Side-chain replacements in a minibinder against a Tn3 transposase DDE domain-containing protein

The target is a Tn3 transposase DDE domain-containing protein from Micromonospora, and the sequence used may represent a single domain. Its site is a mostly helical surface with adjoining loops, combining hydrophobic, polar and charged residues.

Target sequence: MAGTGVGRLRELTWDGPDHAAASAYARYLVADDSLLDPRKSDLDDVVRAAERTPLLIQIIINQARVERLPIRDVIGRLRDVSGNLGRAVWTYCYVNSLNVLEQKLRDPGLPEESAREQAADTVANLMAVFCFRPAGSSIASEDFFELSQIGDREAFLRARAMACRLALVKSLRNNERFTVHSLLREFYCAQRGPCGSAS

Starting binder sequence: NAIAQIQKNARYMKRFVDEEIAGIDDKDVRKRVKRILRRLLRKVERMIRRGKSAARINKEMRRVFRQMAGIVYDAKKRQAQ

Computed backbone of the complex, before any changes:
Amino acid sequence: MAGTGVGRLRELTWDGPDHAAASAYARYLVADDSLLDPRKSDLDDVVRAAERTPLLIQIIINQARVERLPIRDVIGRLRDVSGNLGRAVWTYCYVNSLNVLEQKLRDPGLPEESAREQAADTVANLMAVFCFRPAGSSIASEDFFELSQIGDREAFLRARAMACRLALVKSLRNNERFTVHSLLREFYCAQRGPCGSAS
Amino acid sequence: NAIAQIQKNARYMKRFVDEEIAGIDDKDVRKRVKRILRRLLRKVERMIRRGKSAARINKEMRRVFRQMAGIVYDAKKRQAQ
């Protein structure tokens, strides 16, 4: 039966998919990816940890894919947090995804401390541009590049690609525009104070 | 070269920030962000004249860009409520 998409435009304003639909989505995301090595019980645990939220399911699975870890290991990290409030689940998913992005963006040609600082600054600026714009808006590819202040287009494209792989940034119209989910935007941007300090 | 790219980034930043704050109703916030941006652009020119490294100039531009992002985010959130 192909009727599962009937309420698609309204799913974002209601309770979202039931467990069976969320599990089908999780299975779709892991299809043909032997590296992830999911058992049915592991996928059920992802759906429960994500509280059946499709974006969180995608983020968890993509973390496993990017880190080259079995989904079971990613679930183990979530188990330590998932017994808490729903906000804690969102916080863990976003913090971990941002940390993975930072780790993947470290320049191996730099000393460890410098590489960590460089990667953290890159991540912060990739995300900061979305704080200027209204919720749900997008930014053109060239503006994204120039505002990143990375300078090297190849390095920018690698950073952007990794952010998209982690589901932190969404590509629209075949890489013409980019956006972030409103919850991630609110989480990330609300942490910023009005004061900047020299680092 | 790296200095030319920094100058290009600064021009993009100025245009982008000017565009984004035009949508803010609160004129005091617009003035505050414009002041921060003007100070940054002058500081970048001084750093270039003093021969500071591109890495150091980029770090300062990123820091101030994030500062402005927080102020703009807060202002737009308030007027949307």

The 81-residue binder meets the site through helices 1 and 3. Below, residues numbered under 100 belong to the binder and those over 100 to the target. All structures and binding outcomes come from computation, not measurement. Each variant is made from and compared with the current lead, initially the starting binder.

1. R62H replaces a helix 3 arginine that forms a salt bridge with target D121, packs against N125 and hydrogen-bonds to the Q149 backbone. The modelled interface deteriorates sharply. Histidine keeps the same neighbours and hydrogen-bonds to D121, but the salt bridge and backbone bond disappear, probably because it is shorter and largely uncharged.

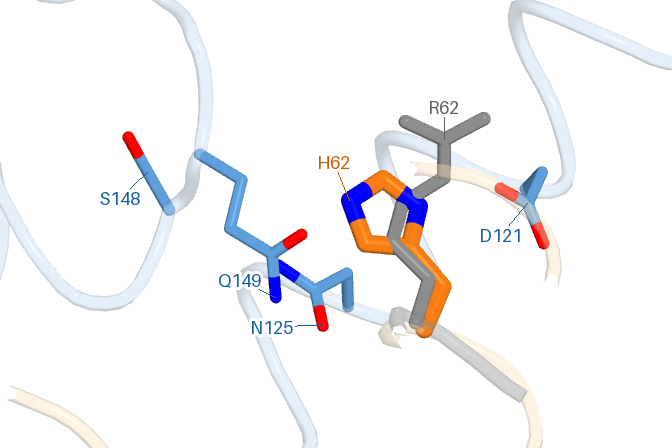
R62H beside target D121, N125 and Q149, with the old side chain gray, the new one orange and target residues blue. These views use one predicted model apiece and draw its polar contacts as dashes; only those that persist from model to model count as bonds in the text.

2. F16Y adds a hydroxyl to a helix 1 ring that rests against target V129, F132, R133 and L147. Predicted affinity decreases greatly. No reliable binding pose emerges, so the cause is uncertain, but this mostly hydrophobic patch may offer the hydroxyl neither room nor a partner.

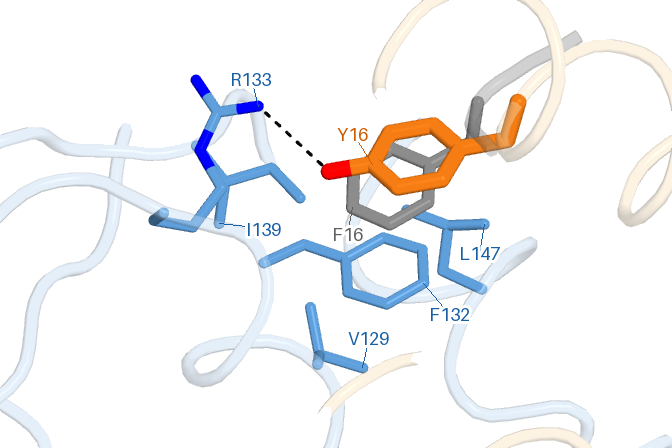
F16Y with target V129, F132, R133 and L147.

3. K76I exchanges a helix 3 lysine that hydrogen-bonds to the backbone of target F132. The variant comes out far behind in the prediction. The model cannot place it with confidence; a branched, nonpolar side chain may be ill suited to lying beside exposed backbone.

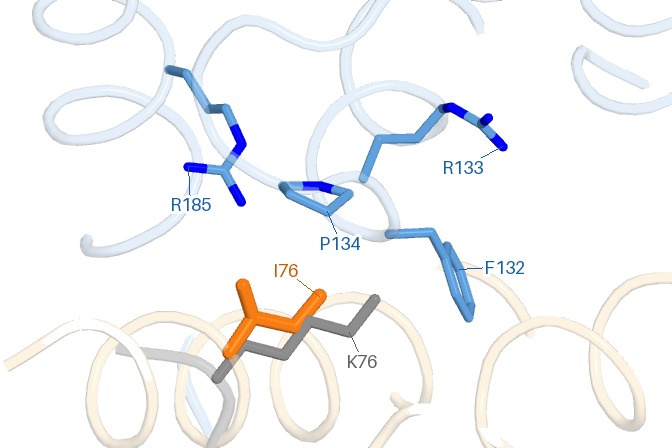
K76I near target F132, R133, P134 and R185.

4. F65E puts a carboxylate in place of the helix 3 ring that packs against target A128, V129, F132 and L147. This is predicted to weaken binding severely. There is no dependable pose to inspect, but burying a charge among these nonpolar residues is likely to be costly.

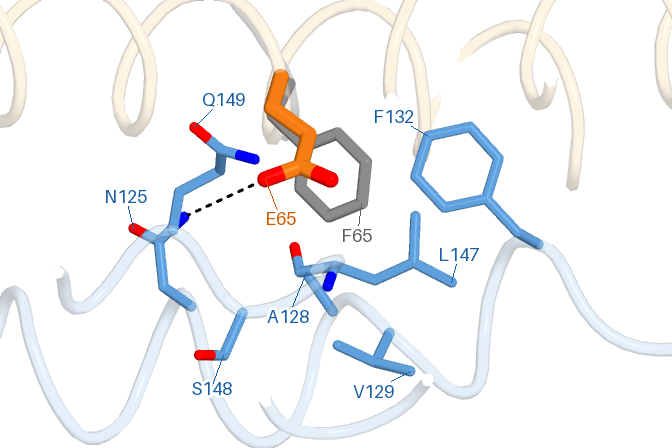
F65E amid target A128, V129, F132 and L147.

5. Y73H alters a helix 3 tyrosine that lies across target C131, R185, C189 and A190. The modelled interface deteriorates. Histidine still touches both cysteines but loses R185 and A190, suggesting that the smaller ring covers too little of this surface.

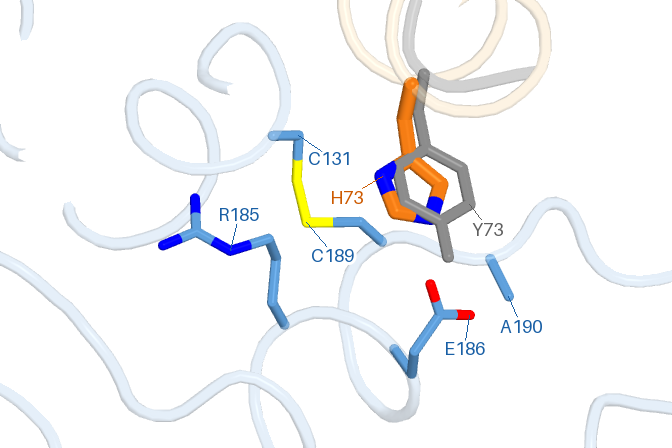
Y73H with target C131, R185, C189 and A190.

6. N58W replaces a helix 3 asparagine that only grazes target Q149. Predicted affinity increases, and the variant becomes the current lead. Tryptophan packs against Q149 and G151, where glycine's lack of a side chain probably lets the broad ring settle on the loop. On helix 1, N9 and Y12 gain hydrogen bonds to Q149 and D143 respectively, while Q5 and K8 let go of E146.

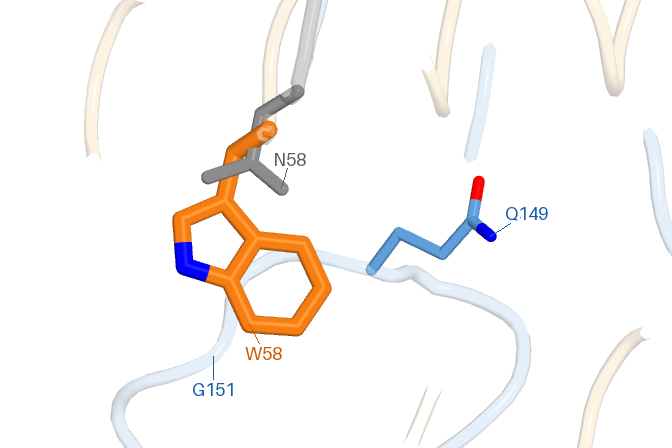
N58W beside target Q149 and G151.

7. Y73R, made with W58 in place, substitutes a long, charged side chain for the ring covering target C131, R185, C189 and A190. It comes out behind in the prediction. Like histidine, arginine contacts only the cysteines. Length alone apparently cannot stand in for the tyrosine ring, and positive charge near R185 may add a penalty.

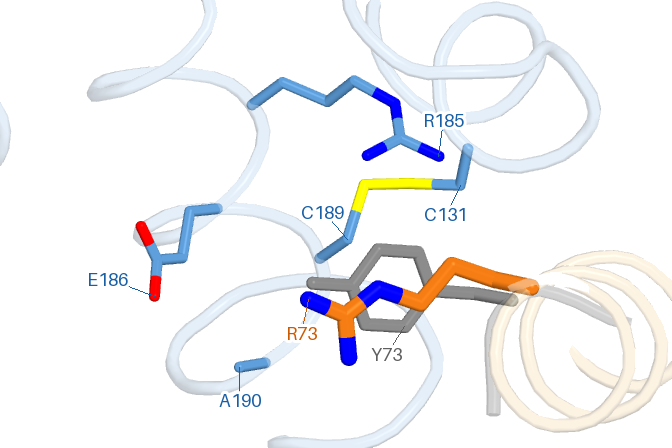
Y73R with target C131, R185, C189 and A190.

8. N9S shortens a helix 1 asparagine that hydrogen-bonds to target Q149 and to both the side chain and backbone of E146. Predicted affinity is essentially unchanged, and the current lead keeps N9. Serine retains only the backbone bond. New links from binder Q5 to E146 and from K8 to E142 may make up the difference.

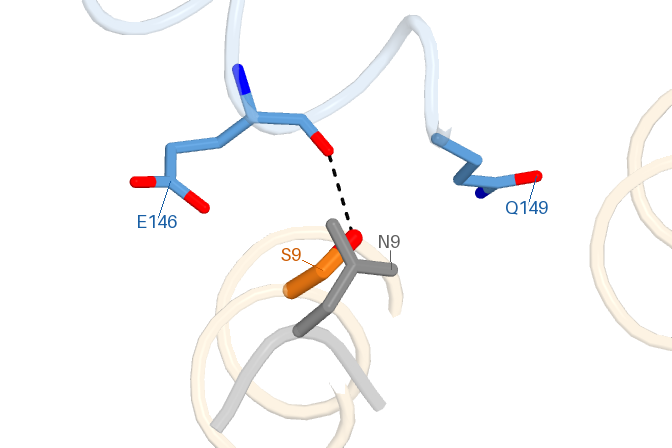
N9S next to target E146 and Q149.

9. E20Q removes the charge from a helix 1 glutamate that packs against target F132 and forms a salt bridge with R133. The replacement is predicted to weaken binding. Glutamine preserves the packing but not the salt bridge. Since the two side chains are nearly the same shape, charge is the likely difference.

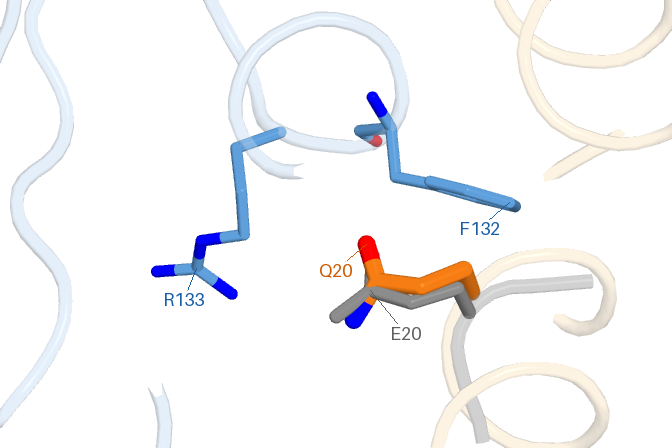
E20Q with target F132 and R133.

10. K77Q replaces a helix 3 lysine that pairs with target E186 in the starting binder but scarcely reaches it in the current lead. The modelled interface holds level, and K77 is retained. Glutamine merely brushes R185, so this position appears peripheral.

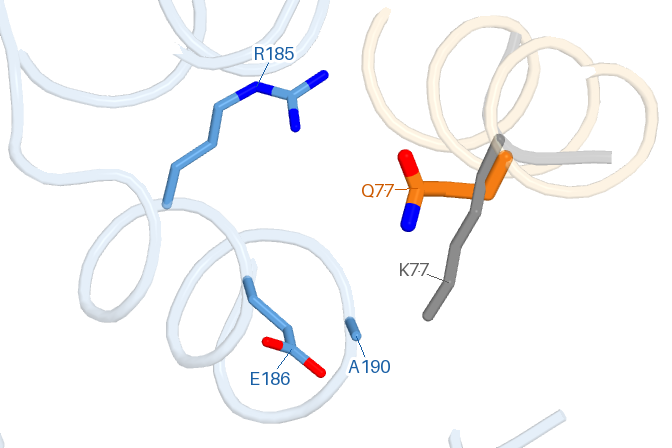
K77Q near target R185 and E186.

11. F65E is now made in the W58 background, where the ring touches target Q149 as well as A128, V129, F132 and L147. Predicted affinity decreases steeply. The binder shifts its pose, glutamate keeps only the F132 contact, and binder E20 loses its packing on F132. The ring probably helps seat the whole binder.

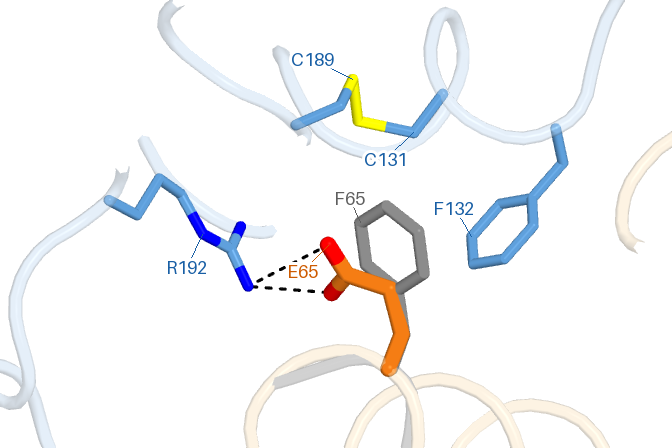
F65E with target C131, F132, C189 and R192, the earlier binder superposed on the variant's pose.

12. Y73V places a small, branched side chain where tyrosine spans target C131, R185, C189 and A190. The variant comes out far behind in the prediction. Valine too touches only the cysteines, so lost coverage is a plausible cause for all three replacements here. Its small size and modest helix propensity may explain the larger drop.

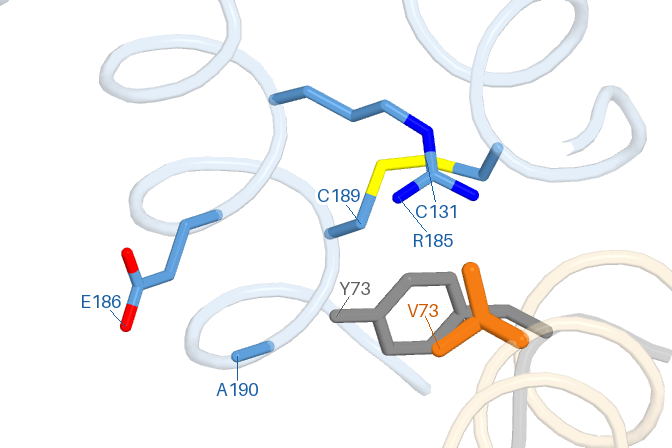
Y73V with target C131, R185, C189 and A190.

13. M61K exchanges a helix 3 methionine that makes only glancing contact with target Q149. The modelled interface improves, and the current lead now carries N58W+M61K. Lysine packs along Q149 and hydrogen-bonds to it, which probably suits this polar loop residue better than methionine does. Binder M13 also reaches Q149, and R62 gains a backbone hydrogen bond with N125, although M68 and K76 lose their contacts with F132.

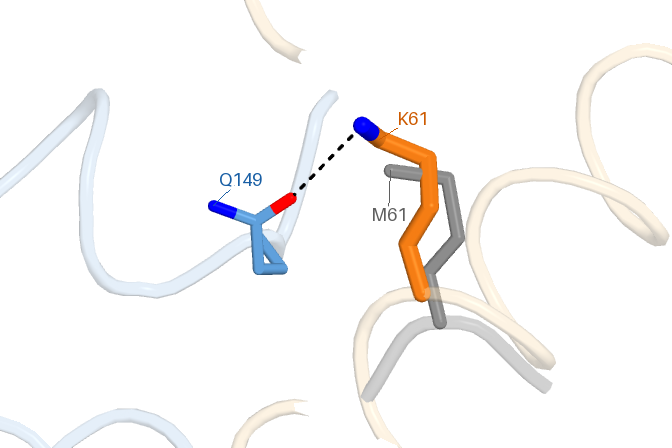
M61K beside target Q149.

14. R66Q replaces a helix 3 arginine that forms a salt bridge with target D121, packs against A124 and hydrogen-bonds to N125. Predicted affinity decreases. Glutamine keeps the packing and hydrogen-bonds to both D121 and N125, which suggests that a neutral bond to D121 is a poor substitute for the charge pair.

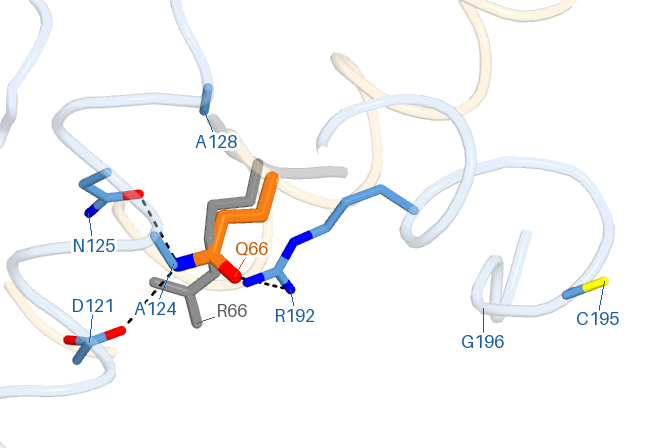
R66Q with target D121, A124 and N125.

15. K76Q changes a lysine that, in the current lead, lies just within reach of target P134. The variant comes out about even in the prediction and is not carried forward. Glutamine hydrogen-bonds to R185 and the F132 backbone without evident gain. Together with K76I, tested in the starting binder, this suggests that polarity matters more here than any particular bond.

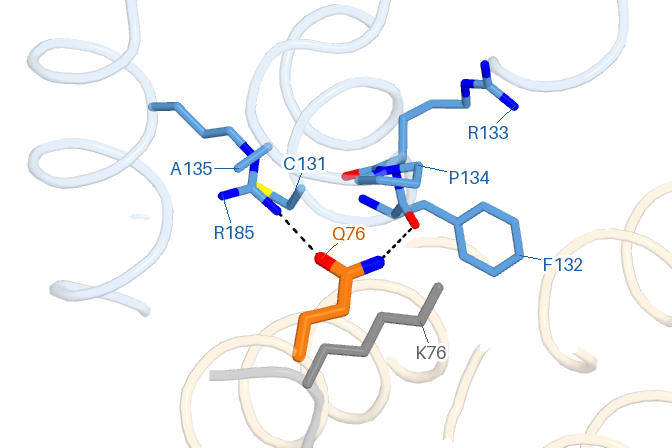
K76Q near target F132, P134 and R185.

16. R66N puts a shorter amide in place of the arginine that engages target D121, A124 and N125. The modelled interface deteriorates. Asparagine hydrogen-bonds to N125 and R192 but no longer reaches D121. As with glutamine, the missing salt bridge is the likely cause.

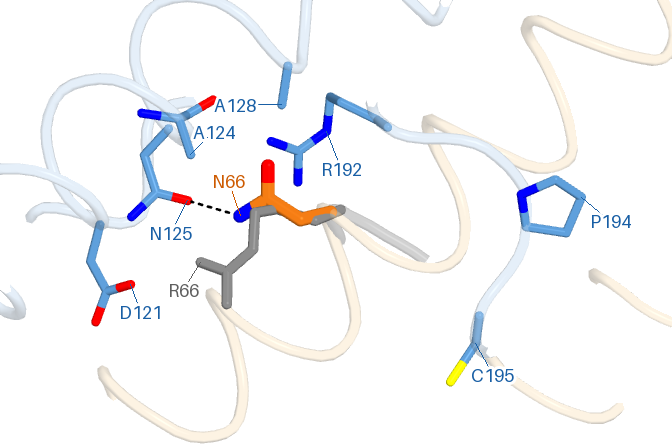
R66N with target D121, A124, N125 and R192.

17. K61W introduces a bulky ring in place of the lysine that packs against and hydrogen-bonds to target Q149. It is predicted to weaken binding greatly. Tryptophan makes both kinds of contact too, so its own contacts do not explain the result. Neighbouring binder R62 loses hydrogen bonds with N125 and the I150 backbone, perhaps reflecting crowding near W58.

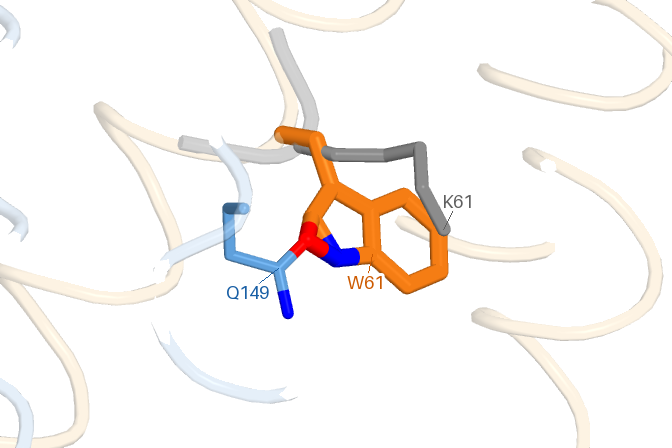
K61W beside target Q149.

The best design overall is N58W+M61K, which comes out far ahead of the starting binder in the prediction and has a confidently modelled interface.

Final binder sequence: NAIAQIQKNARYMKRFVDEEIAGIDDKDVRKRVKRILRRLLRKVERMIRRGKSAARIWKEKRRVFRQMAGIVYDAKKRQAQ

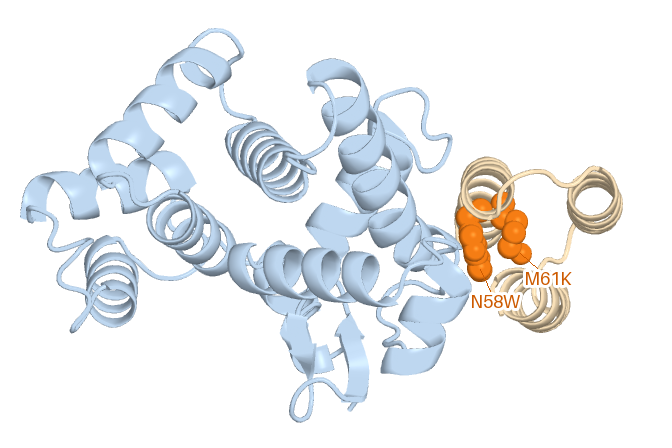
The whole final complex, with the target pale blue, the binder pale orange and the side chains that differ from the start as orange spheres.

For this target, the predictions favor a hydrophobic centre bordered by matched charges. Binder F16 and F65 supply nonpolar rings for the patch around target F132 and L147, while Y73 provides a large ring spanning C131, R185, C189 and A190. Arginines at 62 and 66 pair with target D121, and glutamate at 20 pairs with R133. The target loop at Q149 and G151 is best served by a broad aromatic residue at 58 and a slender hydrogen-bond donor such as lysine at 61.

Positions 9, 76 and 77 tolerate the polar replacements tried. The predictions argue against a hydroxyl on the ring at 16, an acid at 65, smaller or nonaromatic residues at 73, isoleucine at 76, tryptophan at 61, and loss of charge at 20, 62 or 66.